# Fitting a minibinder to the helical face of lactose-specific EIIA

A binder for this site on the PTS system lactose-specific EIIA component faces a mixed chemical problem. Leucine, methionine and aromatic side chains lie among acids and arginines, and covering the former risks stripping water from the latter.

Target sequence: MMATKEEISMVGFALVAYAGDARTAAVHALDAAEAGDFDKANELVEKAQQDINEAHNQQTQLLSQEAGGAEMDVTFIMVHGQDTLMTTMLLIDETRYMIRMFKRIKELENKQ

Starting binder: MRLSRRERIVAEAIRYAREVVRLARAINSSPDFGSGDRDGRRALRALQRAAAKLRRYLRELDEEDR

Computed backbone of the complex, before any changes:
């Protein structure tokens, strides 16, 4: 697929949108973990991961065009989308860790 | 009600766990943090530091409970 600047910009916007959905799901996972609902927390962090996986799929489709010899311009929104995606991936990783930490805290509170 | 050393460490762990949640909410809610830019990375690093403090306190409790 020959990627126009408009098409690359649309992928950049999609990355931002998926990252936003993922961040919202990750925060809701933390809220659930704080409340002791660890099944819900795990469901929500997996939802966040699915949003990130979809963003990756859109990037992979663009990369296949480069391997086919297409020349693509980098756009501002694509750079912004990548930065947003990477920050969100790190937040999801921290969220997974924090679910385990909230389980440990709940165990400690029950021993009081 | 008086706090033992163990109870103080648990209170600190809870405080840092709540700080992580607060920072996550701020990142998600703020245009300054939700863009993935340098300020967003700084906010994420602050969150990671709070999580590391939590990790240290929980490890200290595990060692004390042995």

The 66-residue binder meets the site with two helices and their connecting loop. Each candidate carries replacements made in the incumbent, the best design so far. All structures and effects on binding are computed, not measured.

## 1. R25->N + I27->Y + N28->L + S35->Y

Binder R25 forms salt bridges with target D31 and E34, and N28 rests against target R23 and V27. Binder I27 and S35 graze target R23 and H80, respectively. Replacing all four is predicted to diminish binding sharply. No reliable pose emerges; losing the charge pairs plausibly contributes.

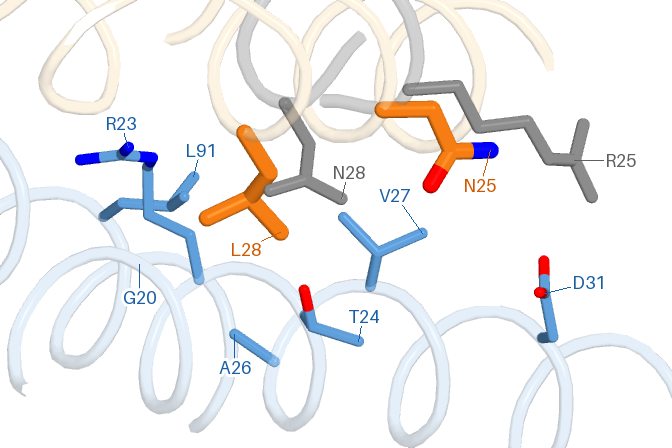
N28->L and R25->N laid onto the earlier pose near target R23, V27 and D31, with old side chains gray, new ones orange and target residues blue. The close-ups each come from a single predicted structure, whose polar contacts are dashed; the text follows the consensus of the predictions, so the two can differ.

## 2. I14->V + G34->S

Binder I14 lies against target I105 and E109, while loop residue G34 skims target T84. Computed binding goes down. V14 hardly reaches its partners, S34 only brushes target H80 and D83, and binder R41 loses its salt bridge. Valine may be too short here.

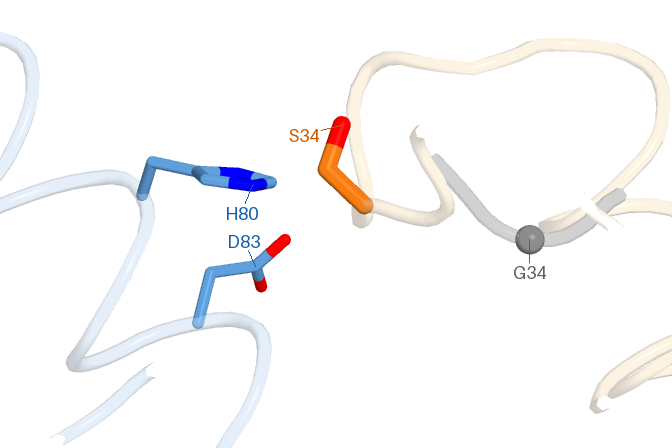
G34->S near target H80 and D83, with the old binder laid onto the new pose.

## 3. A51->F + L54->A

On the binder's second helix, A51 touches target E94, and L54 meets target M98 and M101. The pair is predicted to be beneficial and is carried forward. F51 spans target E94, Y97 and M98, A54 retains target M101, and binder Q48 gains a hydrogen bond to target E94. Alanine may make room for the ring one turn away, though neither replacement is tested alone.

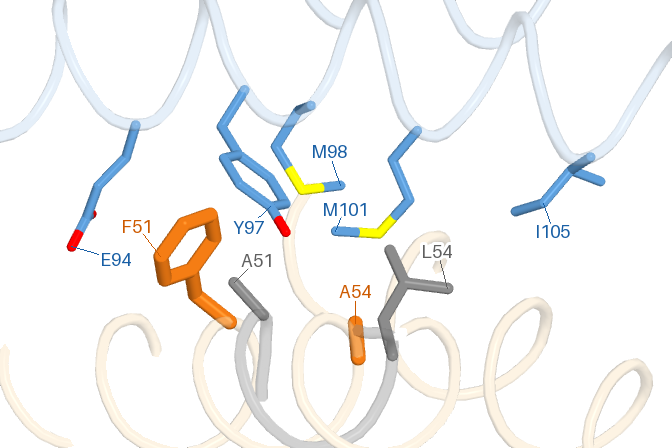
A51->F and L54->A beside target E94, Y97, M98 and M101.

## 4. V10->L

Early in the first helix, binder V10 makes only glancing contact with target L108. This candidate scores above the incumbent and succeeds it. Leucine settles against L108, probably because its extra carbon closes a hydrophobic gap. Binder S35 also gains a hydrogen bond to target D83.

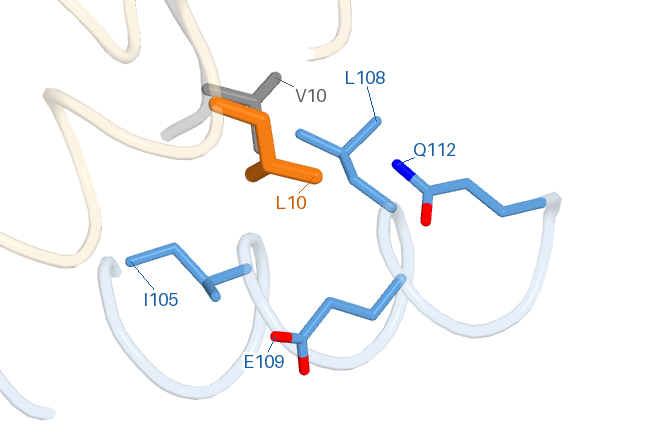
V10->L near target I105, L108 and E109.

## 5. A17->F + R25->K + A54->V + D62->R

Binder A17 and A54 touch target F102 and M101, respectively; R25 pairs with target D31 and E34, and D62 with target R104. Predicted binding is much weaker. Although F17 reaches more hydrophobic residues and K25 keeps both salt bridges, V54 scarcely meets the target and R62 has no lasting partner. Placing a positive charge opposite target R104 is one likely cost.

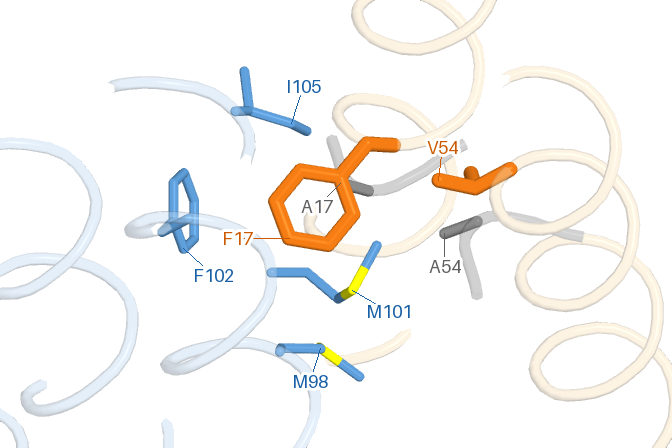
A17->F and A54->V beside target M98, M101, F102 and I105.

## 6. V21->L

Binder V21, in the first helix, nestles among target L30, E34 and F102. The replacement is predicted to be strongly deleterious, and the binder cannot be placed with confidence. This niche apparently cannot accommodate leucine's longer, differently branched side chain.

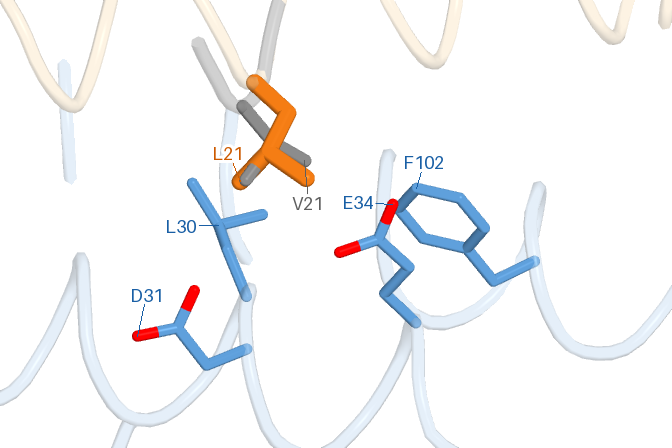
V21->L among target L30, E34 and F102.

## 7. L58->F

On the second helix, binder L58 leans on target M101 and R104. The change is predicted to be neutral, so leucine stays. The ring adds target Y97, but binder L10 loses target L108, perhaps cancelling the gain.

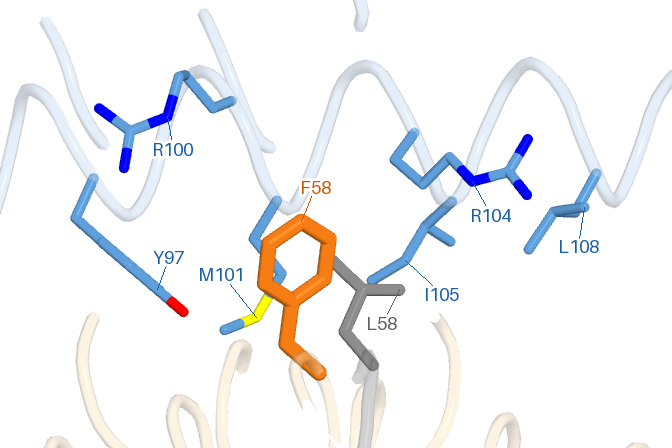
L58->F near target Y97, M101 and R104.

## 8. A17->E + V21->A

Binder A17 and V21 both contact target F102, with V21 also touching target L30 and E34. Computed binding goes down steeply, and no dependable pose is found. Glutamate would probably bury a charge against the aromatic ring, while alanine may leave a cavity.

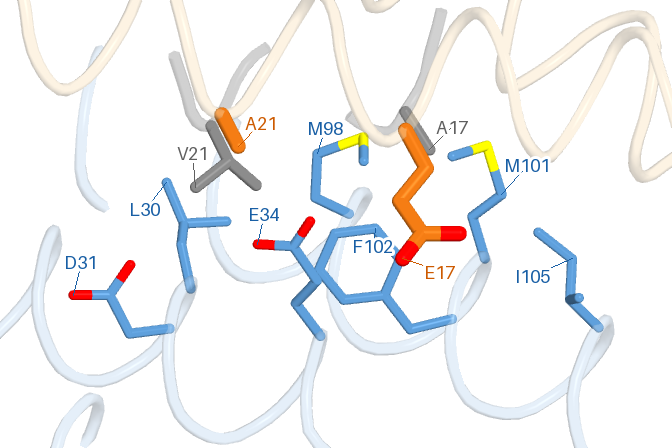
A17->E and V21->A near target L30, E34 and F102.

## 9. A24->I + F33->M

Binder A24 lightly touches target V27, L30 and L91, and F33 in the loop rests on target R23. The candidate scores far below the incumbent. I24 presses against target L30 and L91, but M33 disengages, and binder N28, S35 and Q48 lose hydrogen bonds. Added bulk at position 24 may lever these polar groups away from the target.

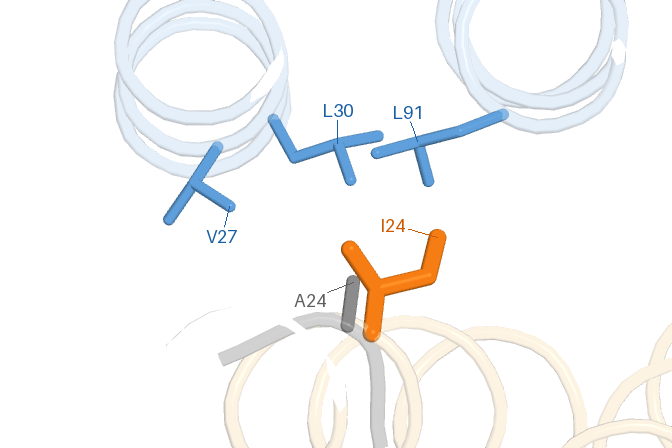
A24->I facing target V27, L30 and L91.

## 10. L58->Y

Binder L58 still contacts target M101 and R104. Tyrosine is predicted to diminish binding greatly. Like phenylalanine, it adds target Y97, but despite gains elsewhere, binder S35 and Q48 lose hydrogen bonds and V21 leaves target L30. Since phenylalanine is tolerated, the hydroxyl is the likely liability, perhaps shifting the pose to remain solvated.

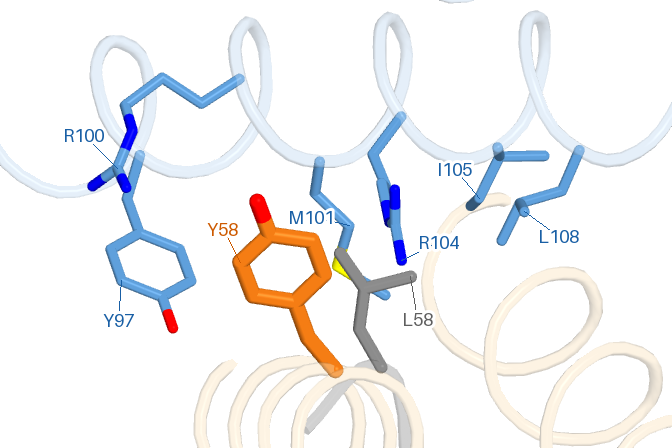
L58->Y near target Y97, M101 and R104.

## 11. I14->L + G34->S

Binder I14 contacts target I105 and E109, while G34 grazes target R23, D83 and T87. Predicted binding is stronger, and both replacements are kept. L14 retains only target I105, and S34 brushes target D83, so the contacts do not explain the gain. Candidate 2 shares the serine, which hints that leucine matters, although the backgrounds differ.

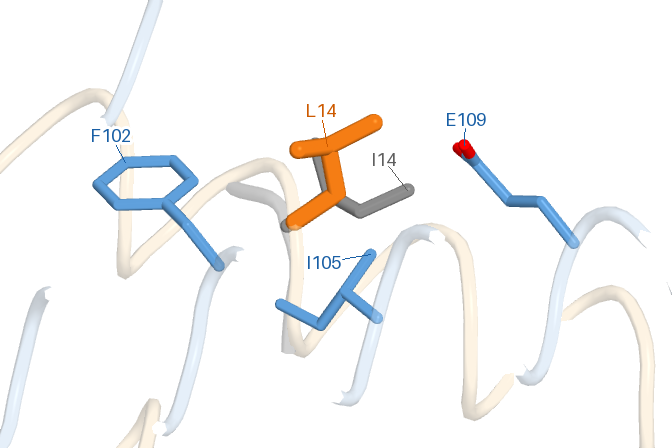
I14->L beside target F102, I105 and E109.

## 12. F33->M + F51->T

Binder F33 now lies on target T87, and F51 covers target E94, Y97, M98 and M101. The pair is predicted to be deleterious. M33 moves to target R23; T51 hydrogen-bonds to target E94 but loses M101, and binder Q48 gives up its own bond to E94. A small polar group seems a poor substitute for the ring, though the loop change may contribute.

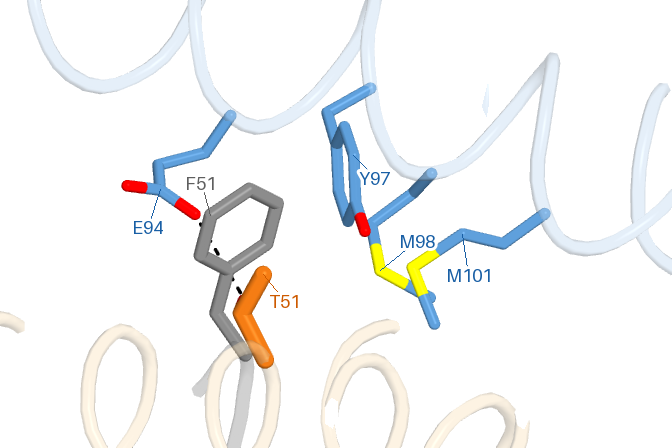
F51->T against target E94, Y97, M98 and M101.

## 13. L10->F

Binder L10 now sits against target I105, L108 and E109. With phenylalanine, computed binding goes down. The partners are unchanged and offer no explanation; flexible leucine may simply fit better than a rigid ring.

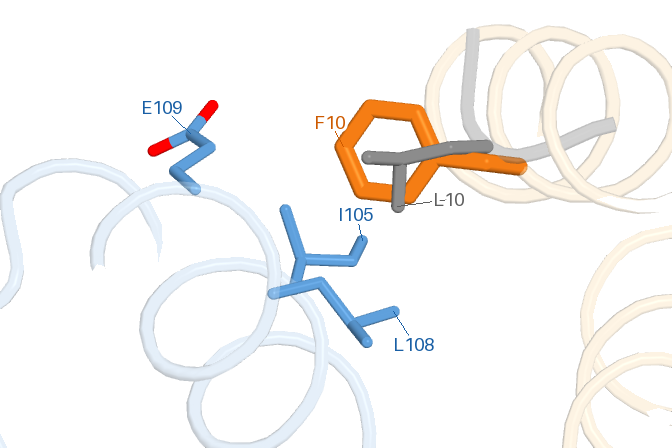
L10->F beside target I105, L108 and E109.

## 14. S4->T + E19->R + V20->H + R55->M

Binder S4 and E19 have no persistent target partners, whereas V20 touches target M98 and R55 touches target Y97 and M101. The set is predicted to boost binding and enters the incumbent. H20 keeps target M98, adds L30 and hydrogen-bonds to E94. M55 retains target M101, while binder T4 and R19 remain unengaged. Histidine plausibly suits this boundary between hydrophobic and acidic surface, but its share is not isolated.

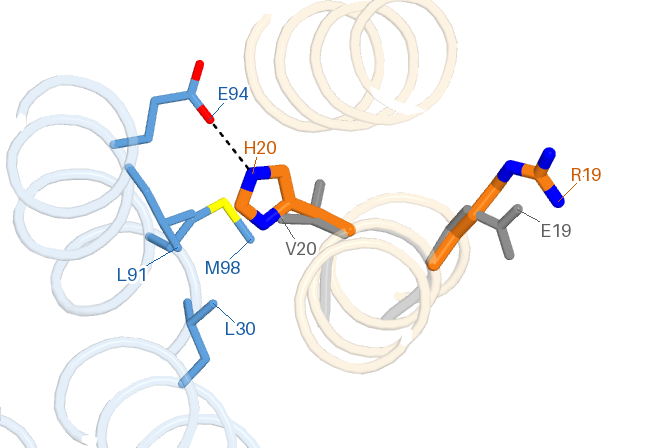
V20->H and E19->R, with target L30, E94 and M98.

## 15. R18->N + L58->Q

Binder R18 forms a salt bridge with target E34, and L58 now meets target M101 and I105. Predicted binding is far weaker, with no trustworthy pose. Removing a charge pair from one helix and a hydrophobic contact from the other may loosen both.

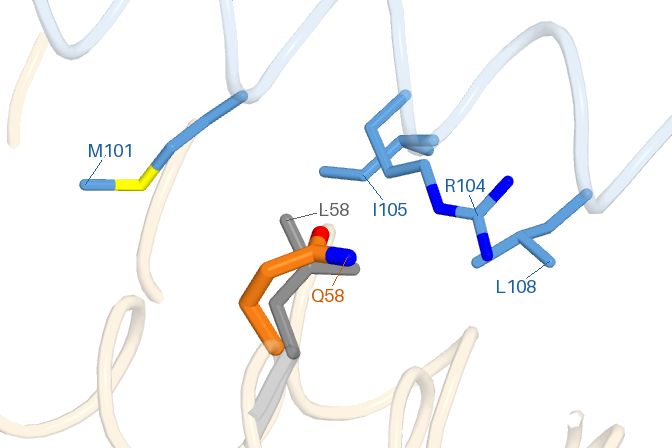
L58->Q laid onto the earlier pose near target M101, R104 and I105.

## 16. L14->F + N28->E + L44->A + M55->A

Binder L14 contacts target F102 and I105, and N28 hydrogen-bonds to target R23 and T24. Binder L44 skims target T87, while M55 rests on target M101. This candidate scores far below the incumbent, and its placement is uncertain. Crowding at position 14, a lost hydrogen-bond donor at 28 and reduced packing by the alanines are all possible causes.

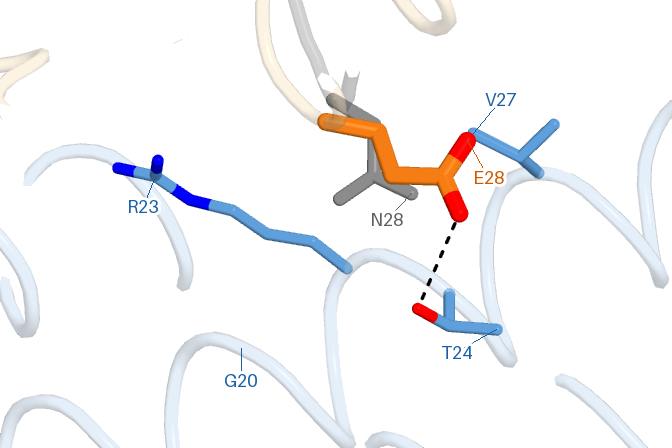
N28->E near target R23, T24 and V27.

## What the target asks of a binder

Candidate 14 is the best overall, with a confidently modelled interface and far stronger predicted binding than the start. It carries S4->T + V10->L + I14->L + E19->R + V20->H + G34->S + A51->F + L54->A + R55->M.

Final sequence: MRLTRRERILAEALRYARRHVRLARAINSSPDFSSGDRDGRRALRALQRAFAKAMRYLRELDEEDR

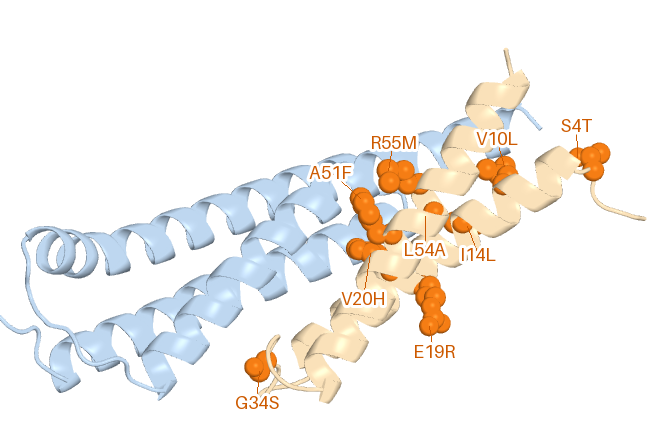
The final complex, with the target pale blue, the binder pale orange and side chains that differ from the start as orange spheres.

The predictions favor closely fitted hydrophobic side chains along the target helix from Y97 to L108: binder leucines at 10, 14 and 58, alanine at 17, valine at 21, phenylalanine at 51 and methionine at 55. Around them, they favor complementary polar groups. Binder R18, R25 and D62 pair with target E34, D31 and R104, respectively. Hydrogen bonds join binder H20 and Q48 to target E94, binder N28 to target R23 and T24, and binder S34 and S35 to target D83.

Single replacements argue against valine or phenylalanine at binder position 10, leucine at 21 and tyrosine at 58. Less directly, combined replacements argue against bulk at 17 or 24, charge at 17, a small polar residue at 51, and removing or reversing the salt-bridging charges. Overall, the predictions favor extra packing where it fits without disrupting the surrounding hydrogen bonds.